Tuning a minibinder against a DUF1285 protein

The target, a DUF1285 domain-containing protein from Syntrophobacteraceae (possibly just one domain of it): MSDNTLPSDQAHAHATPANEEDVLIFVDREGDWFYGNRPIIRKEILETFYQCLRLTRDGRYVLEWQGRLYPIAVADTPFVITRVDHLTDEFGRAQIQLTFKHLSETEILDPSTLWVGPENVLYCRVRQSRFPARFSRPAYYQVAQWIEPVDHARFALRLGDGLYPIAQPPDDAAAAPSRL

The starting design, a 73-residue minibinder: MSEEEKEKIKEKMKELEEKMMELFEEYNKNGVPKEELKKLIEEMKEMRKNPKKAKMSYKESVAKLLIEVAVQQ

Co-folded model of the target and the binder:
Amino acid sequence: MSDNTLPSDQAHAHATPANEEDVLIFVDREGDWFYGNRPIIRKEILETFYQCLRLTRDGRYVLEWQGRLYPIAVADTPFVITRVDHLTDEFGRAQIQLTFKHLSETEILDPSTLWVGPENVLYCRVRQSRFPARFSRPAYYQVAQWIEPVDHARFALRLGDGLYPIAQPPDDAAAAPSRL
Amino acid sequence: MSEEEKEKIKEKMKELEEKMMELFEEYNKNGVPKEELKKLIEEMKEMRKNPKKAKMSYKESVAKLLIEVAVQQ
């Protein structure tokens, strides 16, 4: 129960691909897209790329376009959350709405998917748990308003009557990780 | 096909790739008319109809992807 698996395939997002001349489309840690060393800035292109995005079972990101697969490189996560909004649904239930960089369509947070990764960065899973998403610093400060300590070392997100533990790296030593 | 003919085809494919990347950069920055993008796609299709079709390199495939996505907008 206390051992939560980080998306270990994301550890390779910081490494340069073995053949850099073959990696033309790249997503950096801030969620910005590039072809070569030039930014892709048109929203219609970026929204189409997010629609084509797939994550293979062995942890590689590709764009699927007209039946072909195009490998891309992703430094950390392909989705970056730039803003959150605390909402109440039609049944009075508290929810967190996520706004993503480059996308008009928002998504409701699945709070059971929250975890803290390297450098004390908050993450969740999106698109029905198919992809990891990184909270930007501003989005984290917004959502932190609803984060409570559960004990001296662990935290949870409070949504109305619900309390959702935030997964952390395993730590069975006497002391909690200092980065929490 | 002679080695000279193969080399000319490779050079032409590289030139098309470079043209596609330049036009995509212009579209990415300025939103140039899609008709120019469509013309480049048709030129690439005609080049690939040669009797000894060269396999598309990764760069050429990505350039084609970028242009095709732009045209579909």

The site on the target combined strand residues (Ile25, Tyr35, Leu63, Trp65, Tyr70), helical residues (Asp22, Glu44, Ile45, Thr48, Phe49) and loops carrying Leu24, Arg38 through Arg42, and Gln66. The binder's first helix lay against the target's Tyr35, Ile45 and the loop around Ile40, while its third helix ran from the target's Asp22 across to Trp65 and Thr48. Every structure and binding effect described here was computed, not measured. Each candidate carried substitutions in the binder and was compared with the best design up to that point, called the working design.

Introducing Tyr58Asn/Leu65Phe was predicted to raise binding. Both positions sit on the third helix. Leu65 had rested against the target's Trp65 and Tyr70, and the larger phenylalanine kept those partners while reaching Ile25, Phe49 and Leu63. A flat, nonpolar ring plausibly suited this aromatic and aliphatic hollow. Asn58 retained the tyrosine's hydrogen bond to the backbone of target Asp22, lost the one to Pro71, and leaned on the target's Glu21. Elsewhere, the binder's Asn28 gained a backbone partner in target Arg42, and its Val62 met target Tyr35 as Phe24 left it. The credit could not be divided between the substitutions, and both entered the working design.

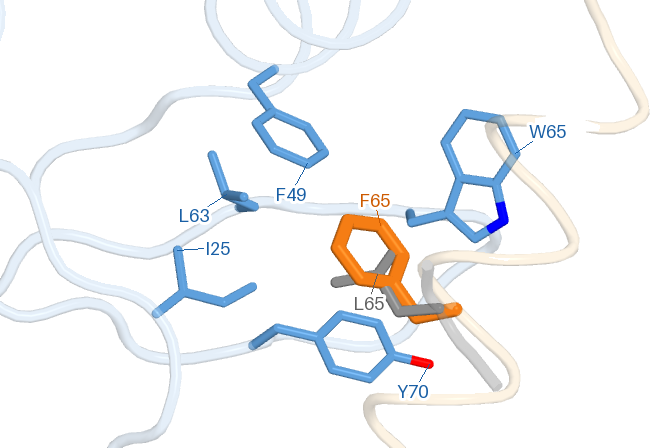
Leu65Phe among target Ile25, Phe49, Leu63, Trp65 and Tyr70, with the old side chain in gray, the new one in orange and target residues in blue. In every panel, a dashed line is a polar contact in that particular model; the text counts only contacts that most of the models share.

The Arg48Met/Asn58Gln variant was expected to bind more strongly than the working design. The binder's position 48, on the second helix, had no lasting contact with the target as either residue. Gln58 kept the hydrogen bond to the backbone of target Asp22 and no longer rested on Glu21. The contacts offered no clear reason for the gain, though glutamine generally suits a helix better than asparagine does. Both substitutions were carried forward.

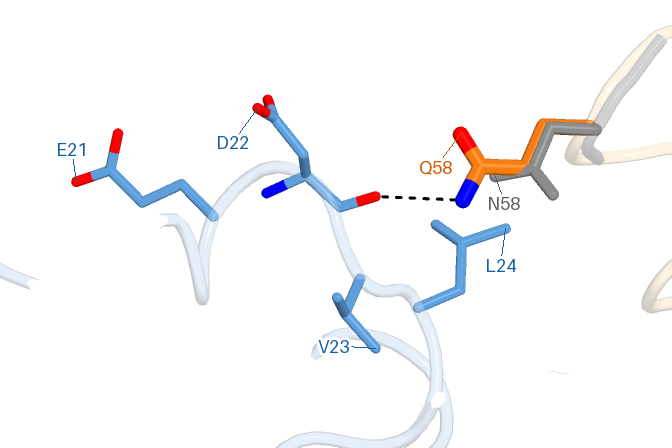
Asn58Gln beside target Glu21, Asp22, Val23 and Leu24.

Phe65Met/Glu68Asp was likely a setback for predicted binding. Methionine touched the target's Trp65 and Tyr70 but gave up Ile25, Phe49 and Leu63, much like the original leucine. Further along the third helix, the shorter Asp68 still lay against target Trp65 but lost the glutamate's hydrogen bond to it. A new hydrogen bond from the binder's Ser61 to the target's Arg68 evidently did not compensate. Either the emptier hollow or the missing bond could have been responsible, and the pair was dropped.

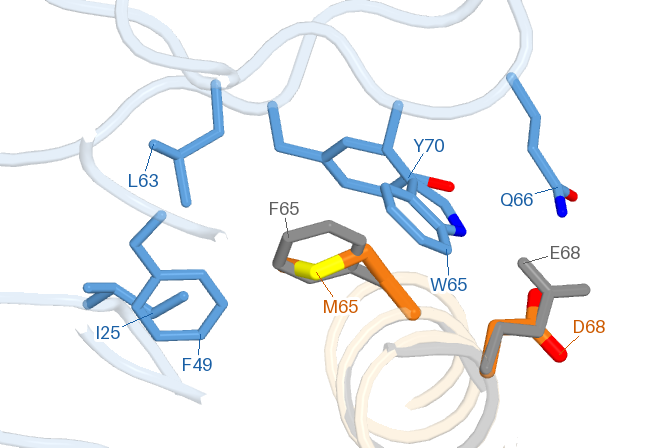
Phe65Met and Glu68Asp with target Ile25, Phe49, Leu63, Trp65, Gln66 and Tyr70.

Judged against the working design, Pro33Gly improved predicted binding. This position lies in the loop after the binder's first helix, and neither residue made steady contact with the target. Glycine allows backbone angles that proline forbids, so it may have let the helices settle more comfortably, but the contacts did not explain the result. Gly33 joined the working design.

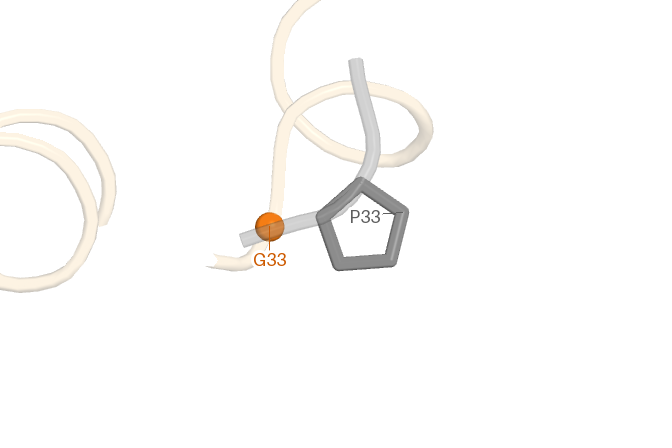
Pro33Gly, with no target residue close enough to be drawn.

Lys59Arg/Gln72Ala seemed not to matter for computed binding. On the third helix, arginine lay against the target's Leu24 just as lysine had, and both have a long carbon stretch suited to that role. Ala72 still touched target Trp65 but could not make the glutamine's hydrogen bond to target Thr48. That bond therefore looked dispensable, unless the arginine masked its loss. The working design stayed as it was.

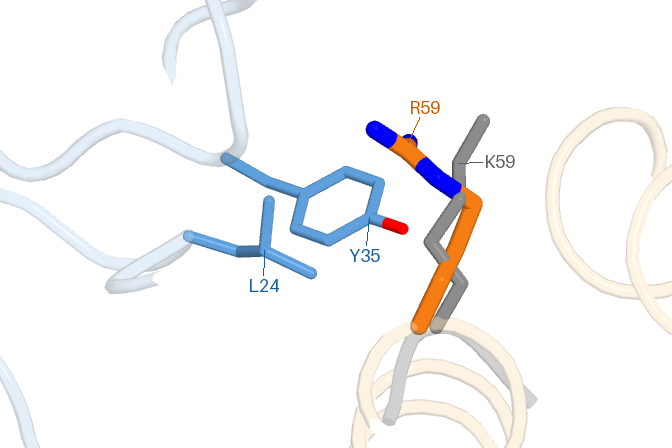
Lys59Arg near target Leu24 and Tyr35.

With Glu25Gln/Leu66Val, the modelled complex formed less readily. The binder's Glu25, on the first helix, had only grazed the target's Arg38 and Pro39, and the neutral glutamine settled against Arg38. On the third helix, Leu66 had bridged target Tyr35 and Phe49, whereas the shorter valine reached only Tyr35. The binder's Gln58 also moved against target Asp22. Lost nonpolar contact was a plausible cause, but so was removing a negative charge near an arginine. Neither substitution was kept.

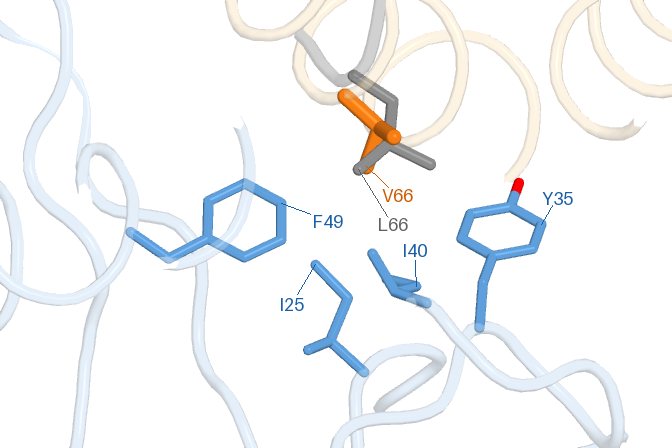
Leu66Val with target Ile25, Tyr35, Ile40 and Phe49.

Introducing Glu68Gln was predicted to leave binding intact. Glutamine has the same reach as glutamate, and it both lay against the target's Trp65 and hydrogen-bonded to it. This suggested that the negative charge was unnecessary, provided a polar group could still get to the tryptophan. With nothing gained, Glu68 remained.

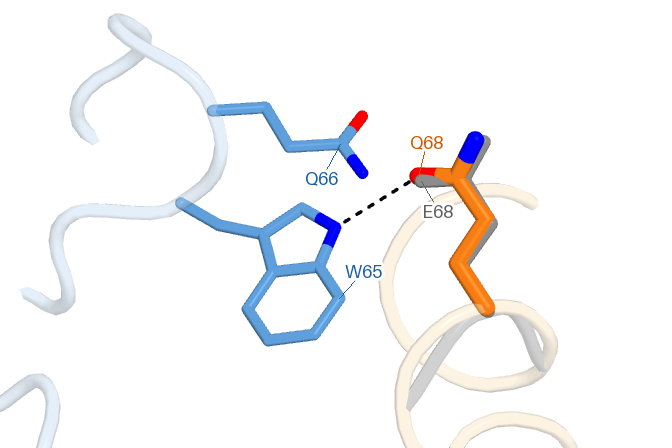
Glu68Gln next to target Trp65 and Gln66.

The Met21Glu/Lys59Arg variant was expected to bind on par with the working design. The binder's Met21, on the first helix, had lain against target Tyr35, and glutamate held that contact while adding a hydrogen bond. Arg59 again rested on the target's Leu24. A charged group must shed water to form such a bond, which may have cancelled the benefit. The pair was not adopted.

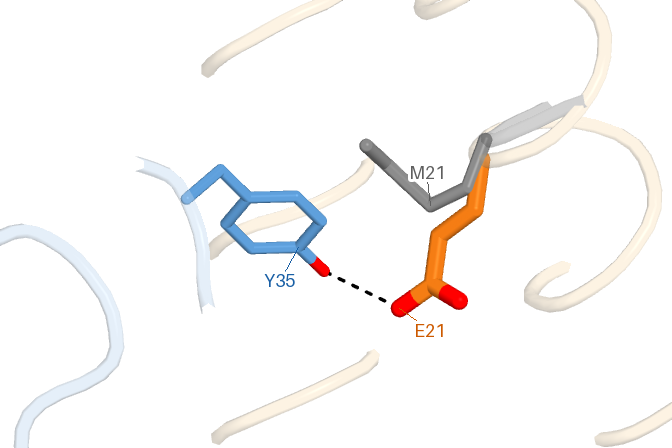
Met21Glu against target Tyr35.

Ser61Arg/Glu68Gln was likely a wash for predicted binding. The binder's position 61, on the third helix, only brushed target Tyr70 with either side chain, and Gln68 again preserved the glutamate's interactions with target Trp65. The pair shifted the binder's charge in the positive direction with no apparent effect, and it was set aside.

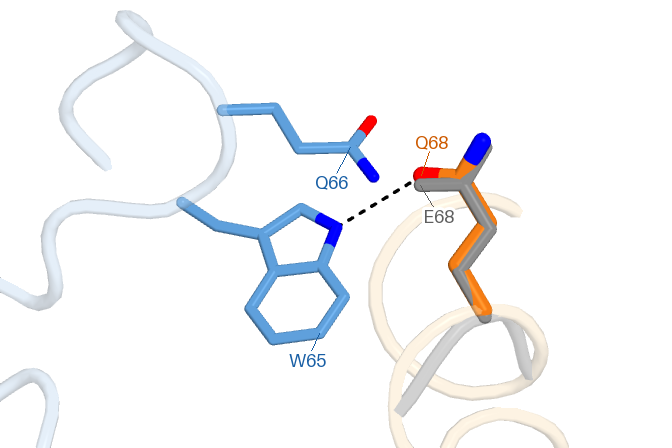
Glu68Gln with target Trp65 and Gln66.

Compared with the working design, Glu68Gln/Ala70Val brought no real change in modelled binding. Gln68 kept its hydrogen bond and contact with the target's Trp65. Near the end of the third helix, the binder's Ala70 had scarcely reached target Ile45, and the bulkier valine made proper contact. That extra nonpolar surface may have been too peripheral to count, or offset by valine's poorer fit in a helix. Neither substitution was carried forward.

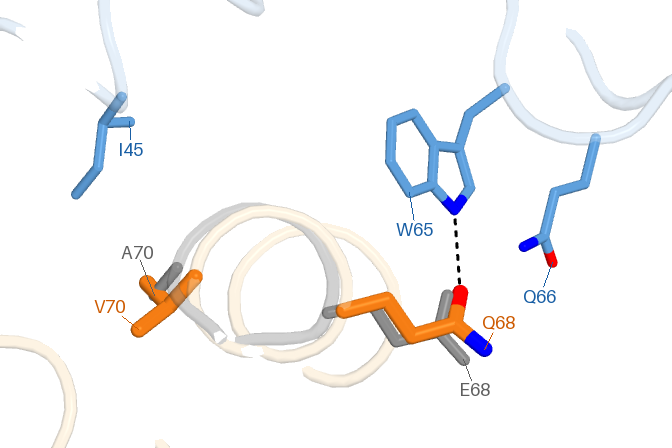
Glu68Gln and Ala70Val with target Ile45, Trp65 and Gln66.

Met21Glu/Lys55Pro appeared to make no difference to predicted binding. Glu21 once more added a hydrogen bond to its contact with target Tyr35. The binder's position 55, in the loop before the third helix, stayed clear of the target as lysine or proline. That loop apparently tolerated a stiffer backbone, but the working design was left alone.

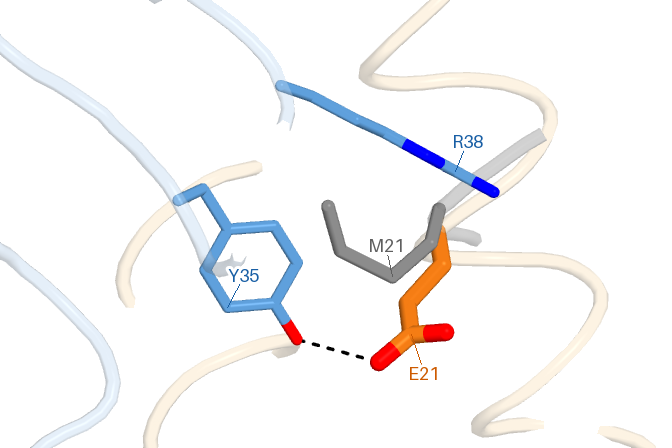
Met21Glu near target Tyr35 and Arg38.

With Met21Ile/Val69Gln, the modelled complex formed far less readily. Ile21 touched target Tyr35 as methionine had. On the third helix, Val69 had nestled among the target's Ile45, Thr48, Phe49 and Trp65, and the longer glutamine left Ile45 and extended to Cys52. The binder's Leu66 picked up target Ile25, but its Phe65 lost Ile25 and Phe49, and its Glu68 no longer lay against target Trp65. A polar amide pushed into a mostly nonpolar pocket, unsettling its neighbors, was the likelier culprit, although Ile21 could not be cleared. Both were discarded.

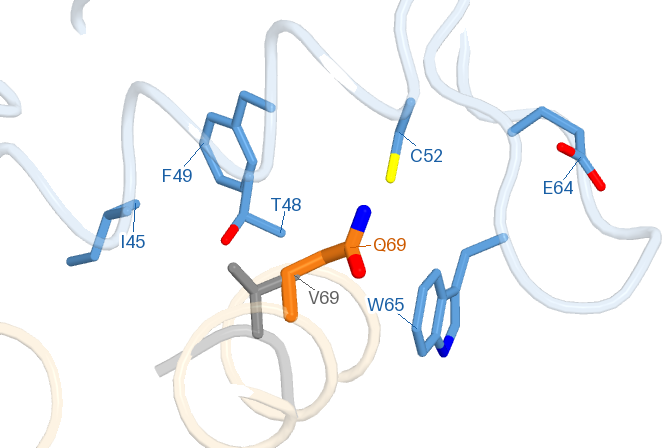
Val69Gln among target Ile45, Thr48, Phe49, Cys52, Glu64 and Trp65.

Introducing Ser61Arg alone was predicted to leave binding about where it was. Despite its length and charge, arginine only skimmed the target's Tyr70, as serine had. The position probably faced enough solvent to accept either, and Ser61 stayed.

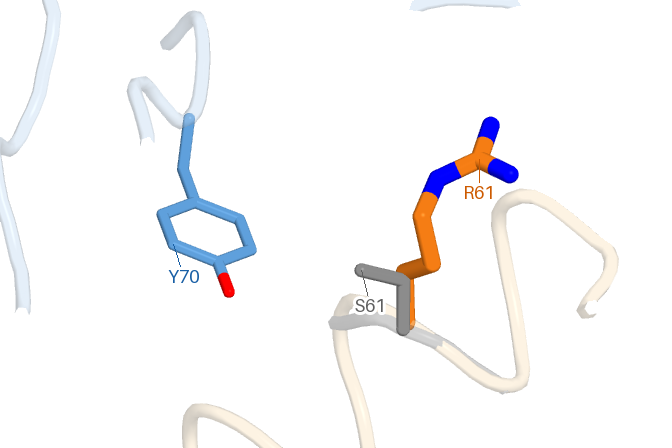
Ser61Arg beside target Tyr70.

The Val69Leu variant was expected to bind more weakly than the working design. Leucine kept the target's Thr48, Phe49 and Trp65 and reached Cys52 and Leu63, but like glutamine it lost Ile45. The surrounding interface shifted too. The binder's Val62 traded target Ile25 and Tyr35 for Tyr70, its Tyr27 slipped off target Arg42, and its Leu66 and Gln72 came against target Ile25 and Thr48, respectively. Since leucine is nonpolar and was the only change, size and shape seemed to be the trouble. Reaching further into the pocket apparently disturbed how the helix sat, and Val69 was retained.

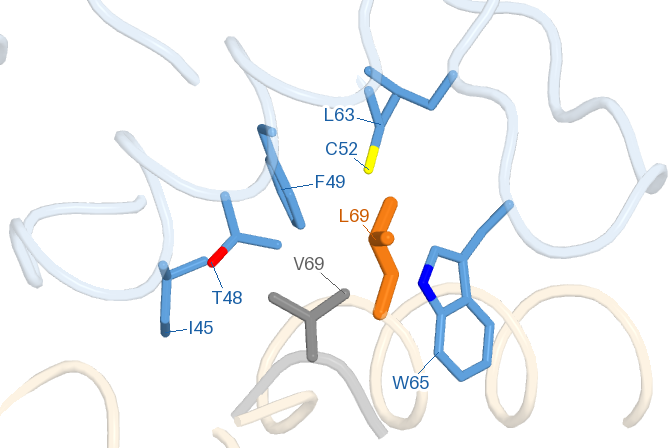
Val69Leu among target Ile45, Thr48, Phe49, Cys52, Leu63 and Trp65.

Met21Glu on its own was likely neutral for predicted binding. The glutamate lay against target Tyr35 and hydrogen-bonded to it, yet did no better than methionine. This agreed with the earlier pairs containing it and suggested that the position accepted either polar or nonpolar contact. Met21 remained.

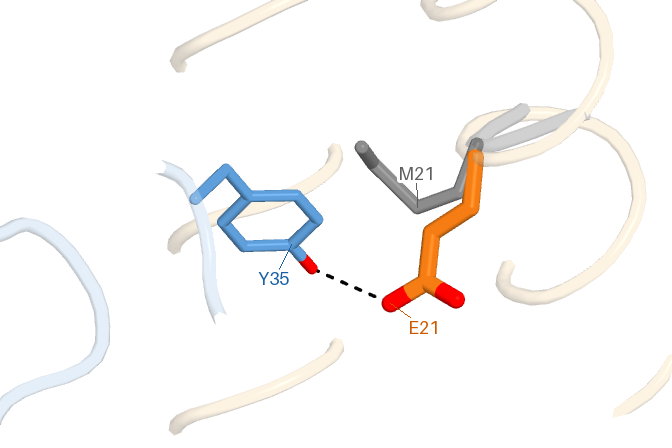
Met21Glu alongside target Tyr35.

Judged against the working design, Gly31Ala/Phe65Ser greatly diminished predicted binding. The candidate could not be placed on the target with confidence, so its new contacts were unknown. The binder's Gly31, in the loop after the first helix, had only grazed target Arg42, whereas Phe65 had filled the hollow lined by the target's Ile25, Phe49, Leu63, Trp65 and Tyr70. A small, polar serine would presumably leave that space empty, though alanine might also have strained the loop. The pair was rejected.

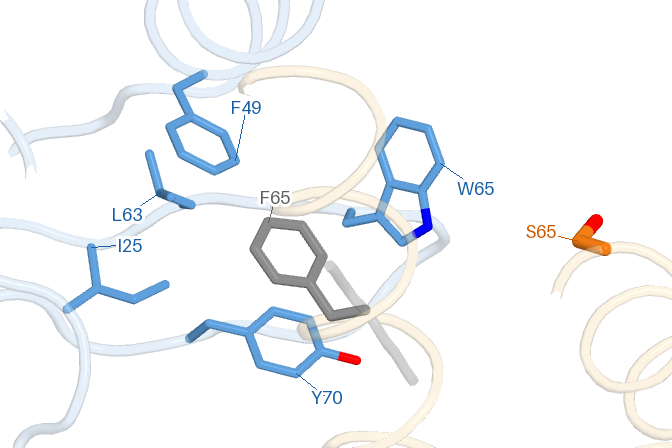
Phe65Ser, with the variant laid onto the earlier design's pose, among target Ile25, Phe49, Leu63, Trp65 and Tyr70.

The best design overall was the one completed by Pro33Gly, differing from the start by Pro33Gly/Arg48Met/Tyr58Gln/Leu65Phe. It was predicted to bind far better than the starting design, with a confidently modelled interface.

Its sequence: MSEEEKEKIKEKMKELEEKMMELFEEYNKNGVGKEELKKLIEEMKEMMKNPKKAKMSQKESVAKFLIEVAVQQ

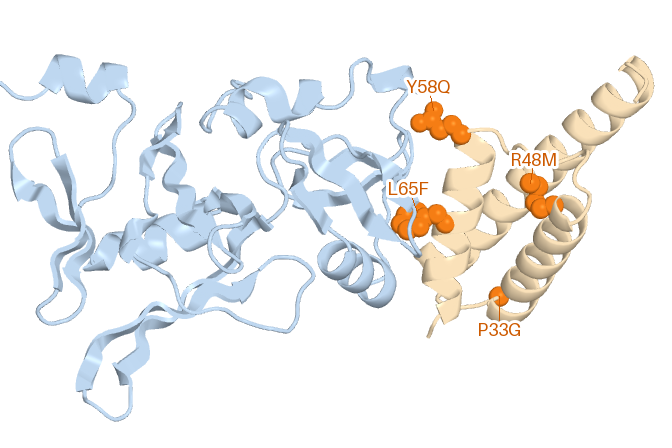
The whole final complex, with the target in pale blue, the binder in pale orange and the side chains that differ from the start as orange spheres.

For this target, the predictions favored a third helix with a well-fitted nonpolar face. At binder position 65 they favored phenylalanine, spanning the target's Ile25, Phe49, Leu63, Trp65 and Tyr70, although it was never changed in isolation. At position 69 they favored a compact valine that stayed in touch with target Ile45. The binder's Val62 and Leu66 completed the face over target Leu24, Ile25, Tyr35 and Phe49.

Around that core, the preferred design used Gln58 to hydrogen-bond to the backbone of target Asp22 and Glu68 to bond to target Trp65, where glutamine served equally well. On the first helix, Phe24 and Tyr27 covered target Ile45, Tyr27 bonded to target Glu44, and Asn28 held the backbone of target Pro39, Ile41 and Arg42, though none of these binder residues was varied. Away from the interface, glycine was favored over proline at binder position 33.

The predictions argued against longer side chains at binder position 69, polar or not, and less directly against smaller ones at 65, 66 and 68. The substitutions tried at 21, 59, 61 and 70 brought no predicted gain, even when they added a hydrogen bond or a nonpolar contact.